# Shaping a minibinder for a putative 3-methyladenine DNA glycosylase

The target is a putative 3-methyladenine DNA glycosylase from the Terrabacteria group.

Target sequence: MRLGRDFYTTTAYTLAQNLLGKVLCIIRNGKLERYRIIETEAYGGSVDKASHAYNYLRTNRNDAMYLIGGHLYVYFIYGMYYMLNISASVEENPEAVLIRALEPLQDIPPRSETNGPGKLCRKLGIDRSFNKLDLVTSDVMYIEDDGYQVKDIVQTKRINIDYAEEDKDRLWRFYIKDNPHVSRK

Starting minibinder: MTKEEIYKLEERFLDDDVLDDLTKEDKDELKYTGASRTAERVKEKGIDDVDSVLDFFEEVSEKLVKEIRSR

Backbone model:
């Protein structure tokens, strides 16, 4: 069942956990591809020193974070890697969730790596044109609940945010325990 | 915008996880040299709004990663 607006309008902390085990669906070349979300990070918006929106920073790049929960925020780094985020919470509250890893649910030879945030975007063909895409209404990308039950979740620190002072220690990274597609343990 | 302000801005828009092939020293060079070269572009162009600074850094960082990887 496709997820509705209410699923995305929680805090990023809640959304990051609830996304685990959900199925990201994308239409590519007329074909449906399905990927289980297995690793996420929550970003707490204006109060989170690790967030692009810390202290209410608002740029042409990150203004998608201010949309009501369920919109994509896609940004580009090092001139070569895209990073996929989903807005959370209510409009004008710039909380968001980073998707760090996916498990492919179809047999695609040769197998591509989706065990990292840059890798998964490359595999799925996600680029800047996906920025601000609404997961509730889009015909090309959406998230479903297929009834998969997550047995164990590991909760730990977010990756590569040493600059975030005390916020680097928040346990706002979540992944499905023992899943081989997790980017880092 | 000063070099230091540019450096702090850039940190939030990076994810070193895609750079597993680089050493810590190389990653530090990317950040510090990246901010320095971005600051030069800001001074040269006379434009320092946040969006423009991030555009300059995106170009600078792409070139720097390629330089480091080519060593």
């Amino acid at each position: 069942m496709r997820l509705g607006r209410d699923f995305y309008t929680t805090t990023a902390y809640t959304l990051a956990q609830n996304l685990l085990g959900k199925v990201l669906c994308i239409i590519r070349n007329g074909k449906l591809e399905r990927y289980r979300i297995i690793e996420t990070e929550a970003y707490g918006g204006s109060v989170d020193k690790a967030s692009h929106a810390y202290n209410y920073l608002r740029t042409n790049r990150n203004d998608a974070m201010y949309l009501i929960g369920g919109h994509l925020y896609v940004y580009f780094i090092y001139g070569m890697y895209y990073m996929l985020n989903i807005s959370a919470s209510v409009e004008e509250n710039p909380e968001a969730v980073l998707i760090r890893a996916l498990e492919p649910l179809q047999d695609i030879p040769p197998r591509s790596e989706t065990n990292g945030p840059g890798k998964l975007c490359r595999k799925l063909g996600i680029d800047r044109s996906f920025n601000k895409l609404d997961l509730v209404t889009s015909d090309v990308m959406y998230i479903e609940d297929d009834g998969y039950q997550v047995k164990d979740i590991v909760q730990t620190k977010r990756i590569n945010i040493d600059y975030a002072e005390e916020d680097k220690d928040r346990l706002w990274r979540f992944y499905i325990k023992d899943n081989p597609h997790v980017s880092r343990k | 915008m000063t070099k230091e302000e540019i450096y702090k801005l850039e940190e939030r828009f990076l994810d070193d996880d895609v750079l597993d092939d680089l050493t810590k020293e190389d990653k530090d060079e990317l950040k510090y040299t990246g901010a320095s070269r971005t600051a030069e572009r800001v001074k040269e162009k006379g434009i320092d709004d946040v969006d423009s600074v991030l555009d300059f850094f995106e170009e600078v960082s792409e070139k720097l990663v390629k330089e480091i990887r080519s060593r």

Every structure and binding outcome here is a computed prediction, with no laboratory measurement behind it.

## The binder's loop and its neighbours

The first variant combines D16L and K63E, and the pair is expected to help binding. In the binder's loop, Asp16 hydrogen-bonds to target Tyr78 and rests against Asn160, whereas leucine only grazes them. Position 63, in helix 3, has no lasting contact with either side chain. Nearby, binder Asp15 gains a hydrogen bond to target Tyr75, so the benefit may come from the loop settling differently. This variant becomes the incumbent, the best design so far and the base for further changes.

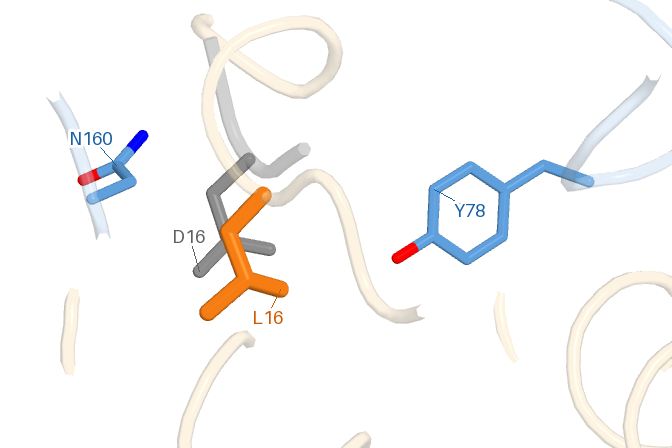
D16L beside target Tyr78 and Asn160, with the old side chain gray, the new one orange and target residues blue. Each close-up shows one of several predicted models, with close polar atoms joined by dashes; the text goes by what most predictions agree on, which may be fewer bonds.

D15R with L54W is expected to hurt, so neither is kept. Arg15 gives up the bond to target Tyr75 for a salt bridge with Glu41 and hydrogen bonds to Tyr43 and Tyr78, but its positive charge lands close to target Arg100. On helix 3, Trp54 still leans on target Arg61, without leucine's backbone bond to it or its contact with Thr59. Charge repulsion or the bulky ring could outweigh the new bonds.

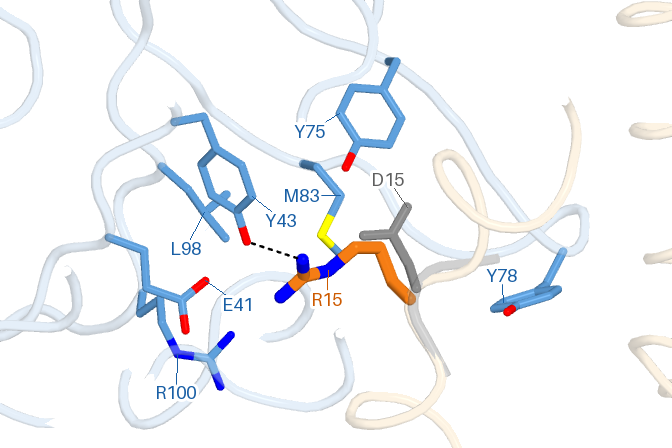
D15R among target residues including Glu41, Tyr43, Tyr75 and Arg100.

Together, E11R and L30H are expected to hurt badly. Arg11, in helix 1, retains glutamate's contact with target Tyr163 and adds a salt bridge to Asp162. In helix 2, the more polar His30 loses leucine's contact with target Tyr78, while binder Asp15 lets go of target Tyr75 and Ile77. An extra salt bridge does not guarantee a better prediction, and the incumbent stays.

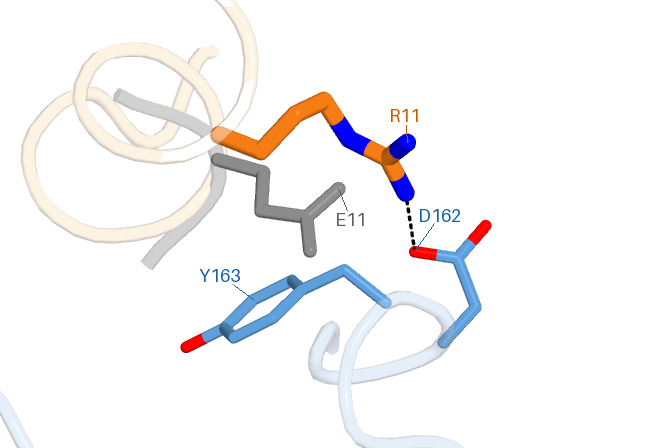
E11R with target Asp162 and Tyr163.

The next variant, D15F with L30Y, is also expected to hurt considerably and is dropped. Phe15 reaches a nonpolar patch of target Ile77, Met83, Leu98 and Pro117, but its ring cannot reproduce aspartate's hydrogen bond to Tyr75. Binder positions 30 and 62 both lose touch with target Tyr78. As in the previous variant, the Tyr75 bond and the Leu30 contact vanish together, so their costs cannot be separated.

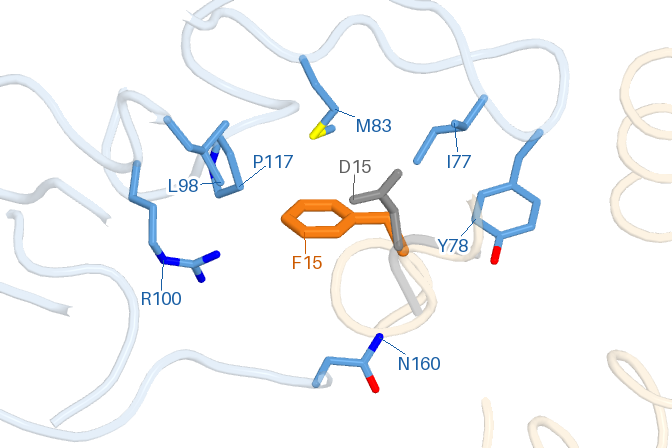
D15F amid target residues including Ile77, Met83, Leu98 and Pro117.

## The contact faces of helices 1 and 3

Pairing L9F with E58R is expected to hurt severely. In the incumbent, Leu9 only brushes target Leu57, while Glu58 forms salt bridges with target Arg61 and Arg128. The variant cannot be placed reliably on the target, leaving no new contacts to read. Putting an arginine opposite two others is a plausible cause, although Phe9 may contribute. Both changes are discarded.

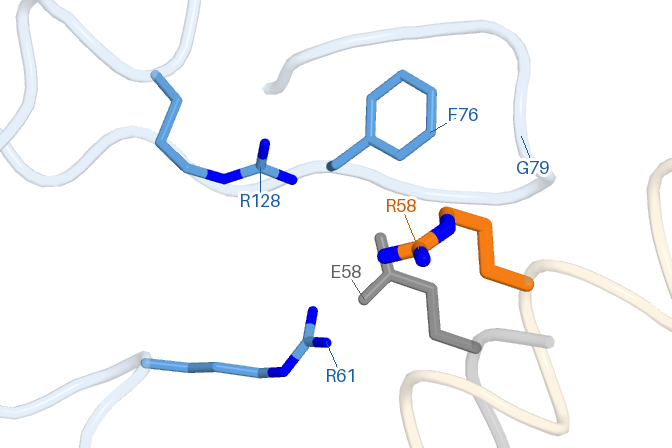
E58R with target Arg61, Phe76, Gly79 and Arg128.

F13Y and D15H are expected to make little difference. Tyr13, on helix 1, keeps phenylalanine's contact with target His52 and exchanges Leu57 for Tyr75. His15 reproduces aspartate's hydrogen bond to target Tyr75 and its contacts with Ile77 and Met83. Preserving an aromatic ring at one site and a hydrogen-bonding group at the other may explain the tie, which leaves the incumbent in place.

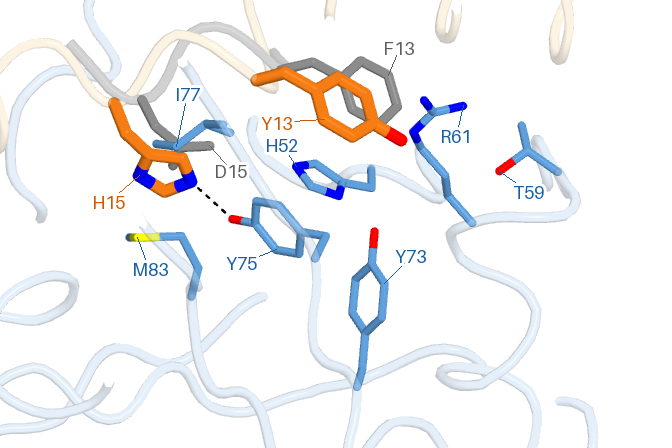
F13Y and D15H near target residues including His52, Tyr75, Ile77 and Met83.

With R12I and E62I, the changes are expected to hurt a great deal. The incumbent's Arg12, in helix 1, hydrogen-bonds to the backbone of target Tyr54 and lies against Tyr54 and Tyr163. Its Glu62, in helix 3, meets target Tyr78 and Gly79. Short, branched isoleucine offers neither their reach nor their polar tips, but no dependable complex emerges to show which loss matters. The variant is set aside.

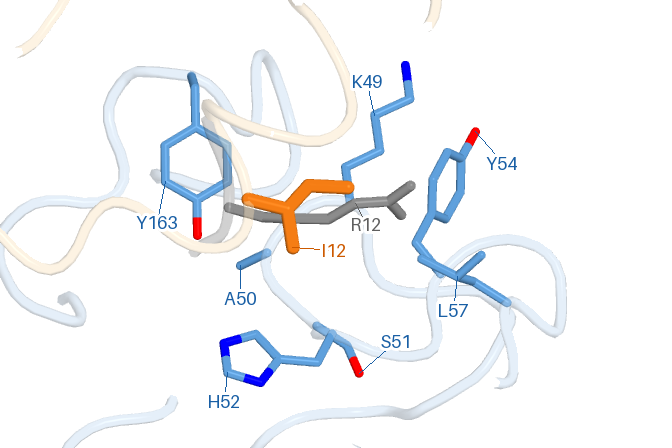
R12I with target residues including His52, Tyr54 and Tyr163.

## Around the target's Tyr78 loop

G34L together with E58N is expected to help. Leu34, on helix 2, lightly touches target Tyr78, where glycine has no steady contact. Asn58 trades glutamate's salt bridges for hydrogen bonds to the backbone of target Phe76, Tyr78 and Gly79, and also nestles against Ile77. An amide can both donate and accept hydrogen bonds, which plausibly suits this stretch of backbone, though Leu34 may share the credit. Binder Asp15 loses its bond to target Tyr75, so that bond appears dispensable here. Both changes enter the incumbent.

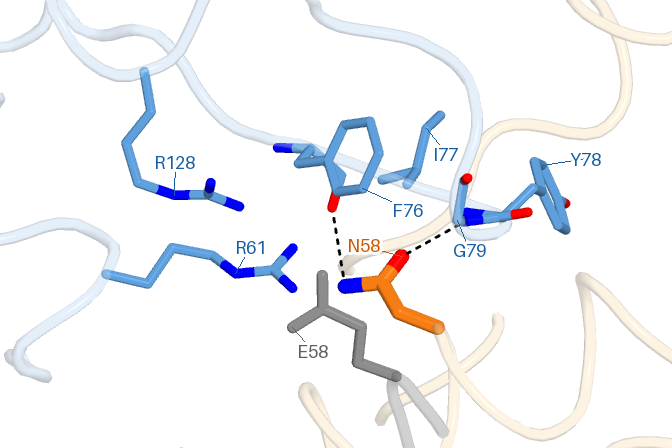
E58N beside target Phe76, Ile77, Tyr78 and Gly79, with Arg61 and Arg128.

A variant carrying K24E and N58Q is expected to hurt sharply. Position 24, in helix 2, makes no sustained contact before or after. Gln58 has the same amide as asparagine on a chain longer by one carbon, yet it loses the backbone hydrogen bonds and retains only contact with target Phe76. This suggests that reach matters as well as chemistry, although the charge reversal at 24 could act indirectly. The incumbent keeps Lys24 and Asn58.

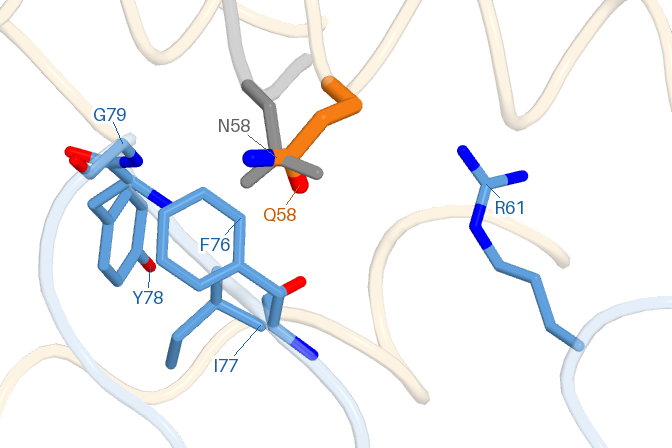
N58Q with target Arg61 and the stretch from Phe76 to Gly79.

L16D and S61G are expected to help, and both are carried forward. The restored Asp16 keeps the backbone hydrogen bond that Leu16 now makes to target Tyr78 and adds a bond to Asn160. In helix 3, Gly61 has less contact with target Tyr78 than serine does, but neighbouring Glu62 gains a backbone-to-backbone bond with that tyrosine, and binder Leu30 meets it again. Removing a side chain may let the helix approach more closely. Since opposite swaps at 16 both occur in favourable pairs, neither residue is shown to be better alone.

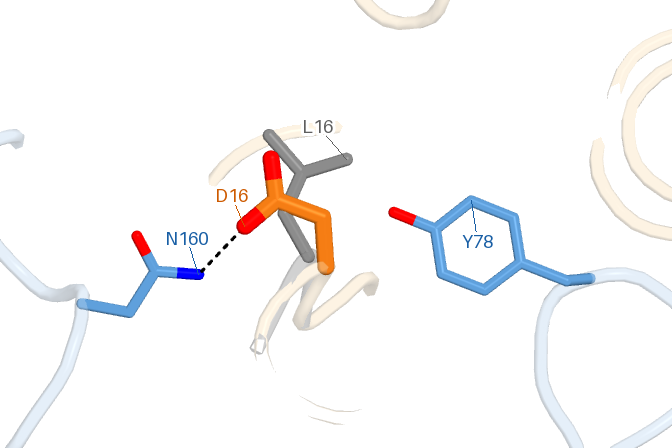
L16D beside target Tyr78 and Asn160.

## Polar contacts across the interface

D17E plus D51A is expected to hurt greatly, and the incumbent stands. Its loop residue Asp17 forms salt bridges with target Arg100 and Arg184, while Asp51, in helix 3, hydrogen-bonds to both the backbone and side chain of target Asn60. Glutamate preserves the charge at 17 but lengthens its reach, and alanine removes the polar group at 51. Either could be disruptive, and the modelled complex is too uncertain to distinguish them.

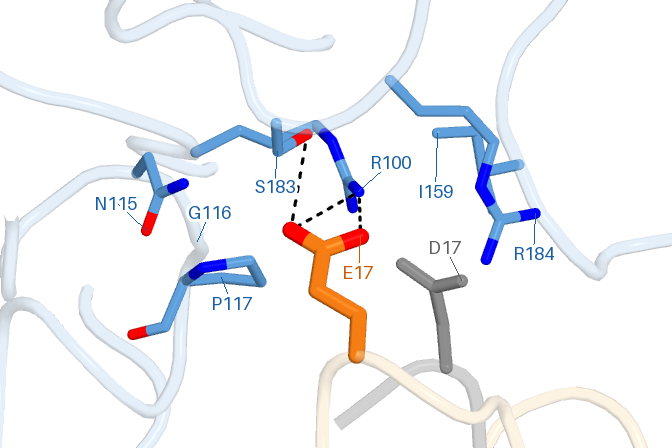
D17E among target residues including Arg100, Ile159 and Arg184.

V50I and N58D, both in helix 3, are expected to hurt. Ile50 touches target Thr59 just as valine does. Asp58 gains a salt bridge with target Arg61 and keeps the backbone bond to Gly79, but loses those to Phe76 and Tyr78. Aspartate matches asparagine in size yet lacks its hydrogen-bond donor, a likely reason for the poorer fit. Neither change is adopted.

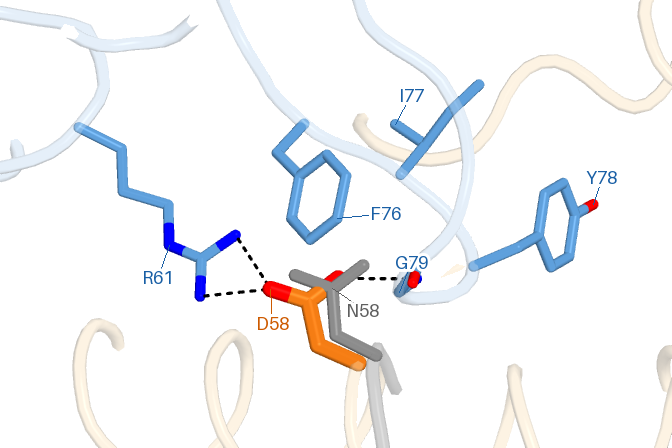
N58D with target Arg61, Phe76, Ile77, Tyr78 and Gly79.

Combining E10Y with N58E is expected to hurt heavily, so the incumbent is unchanged. Binder Glu10, in helix 1, has no regular target partner, and the variant yields no trustworthy arrangement to inspect. Losing the Asn58 amide probably costs backbone bonds. However, earlier incumbents accommodate Glu58, so Tyr10 or the changes adopted since may account for the size of the drop.

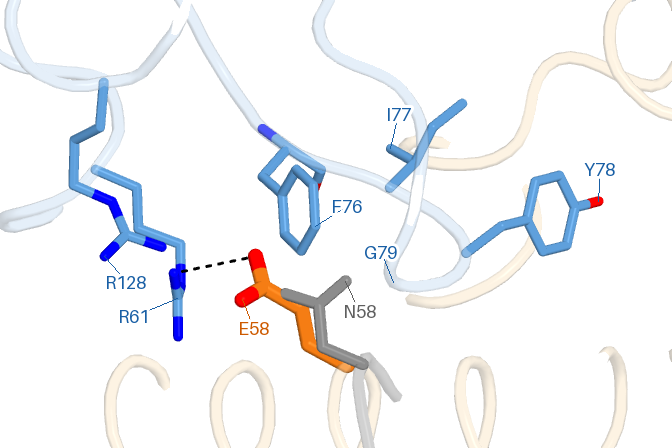
N58E near target Arg61, Arg128 and the stretch from Phe76 to Gly79.

D17G with N58S is likewise expected to hurt badly and is not kept. Gly17 forfeits the salt bridges to target Arg100 and Arg184 and the contact with Ile159, merely skimming Asn160. Ser58 makes only faint contact with target Phe76, Tyr78 and Gly79, apparently too short to replace asparagine. Two polar attachments disappear at once, and neither can take all the blame.

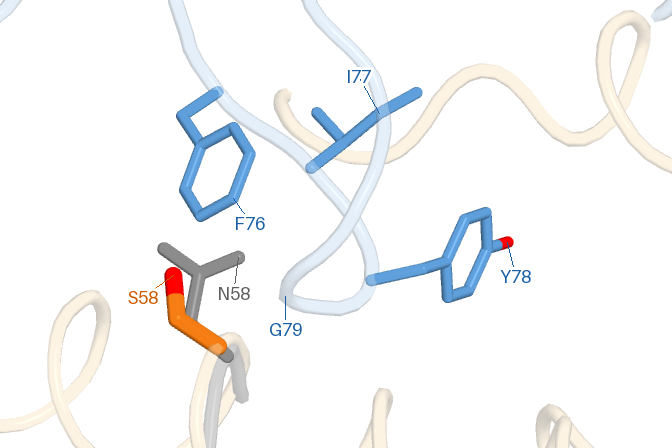
N58S beside target Phe76, Ile77, Tyr78 and Gly79.

E11K and L34S are expected to hurt by a wide margin, and the incumbent remains. Lys11 rests against target Tyr163 as glutamate does, and Ser34 loses only leucine's light touch on Tyr78. These small contact differences do not explain so large an effect.

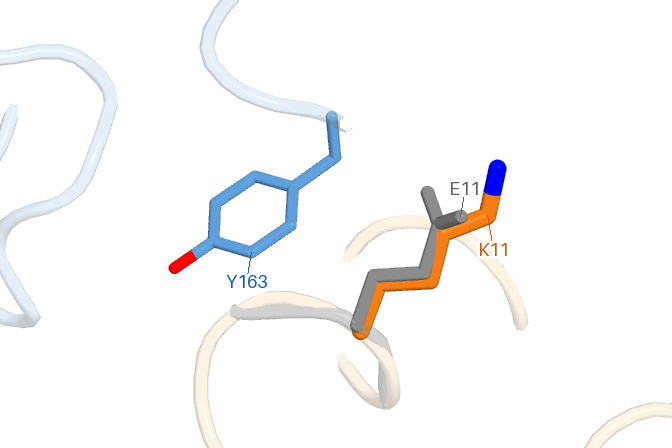
E11K with target Tyr163.

## The whole interface

The best design overall is the incumbent produced by L16D and S61G, and it is predicted to bind far better than the start, with a confidently modelled interface. It carries G34L, E58N, S61G and K63E, with position 16 back at aspartate.

Final sequence: MTKEEIYKLEERFLDDDVLDDLTKEDKDELKYTLASRTAERVKEKGIDDVDSVLDFFNEVGEELVKEIRSR

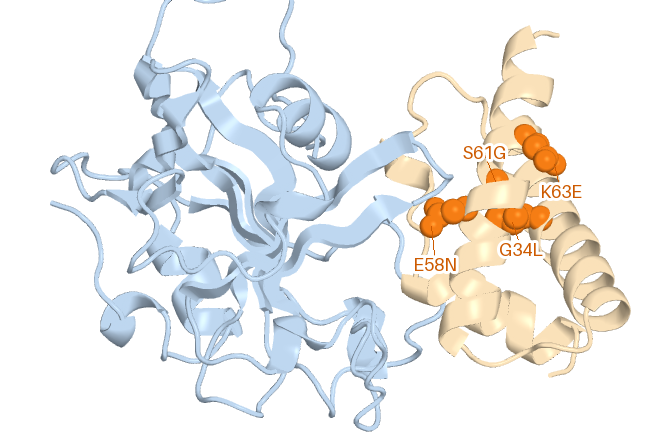
The final complex, with the target pale blue, the binder pale orange and side chains that differ from the start as orange spheres.

The predictions favour a binder that surrounds target Tyr78 and hydrogen-bonds to the backbone around it. The clearest preference is asparagine at binder position 58, a short, neutral amide. Glycine at 61 appears to leave room for the backbone of Glu62, while nonpolar Leu14, Val18, Leu19, Leu30 and Val65 gather around the target's tyrosine, with Leu34 at the fringe.

Farther out, the favoured design offers acids to the target's basic residues: binder Asp17 to Arg100 and Arg184, Asp20 to Lys119, and Asp55 to Arg61. Binder Asp15 and Asp16 hydrogen-bond to target Asn160, as Asp51 does to Asn60. On helix 1, the long Arg12 and aromatic Phe13 cover the region around target His52.

Because all changes come in pairs, single-position advice is inferred. With that caution, the predictions disfavour replacing binder Asn58, placing arginine or lysine at 11, putting arginine or phenylalanine at 15, disturbing Arg12, Asp17, Asp51 or Glu62, and swapping the leucines at 30 and 34 for more polar side chains.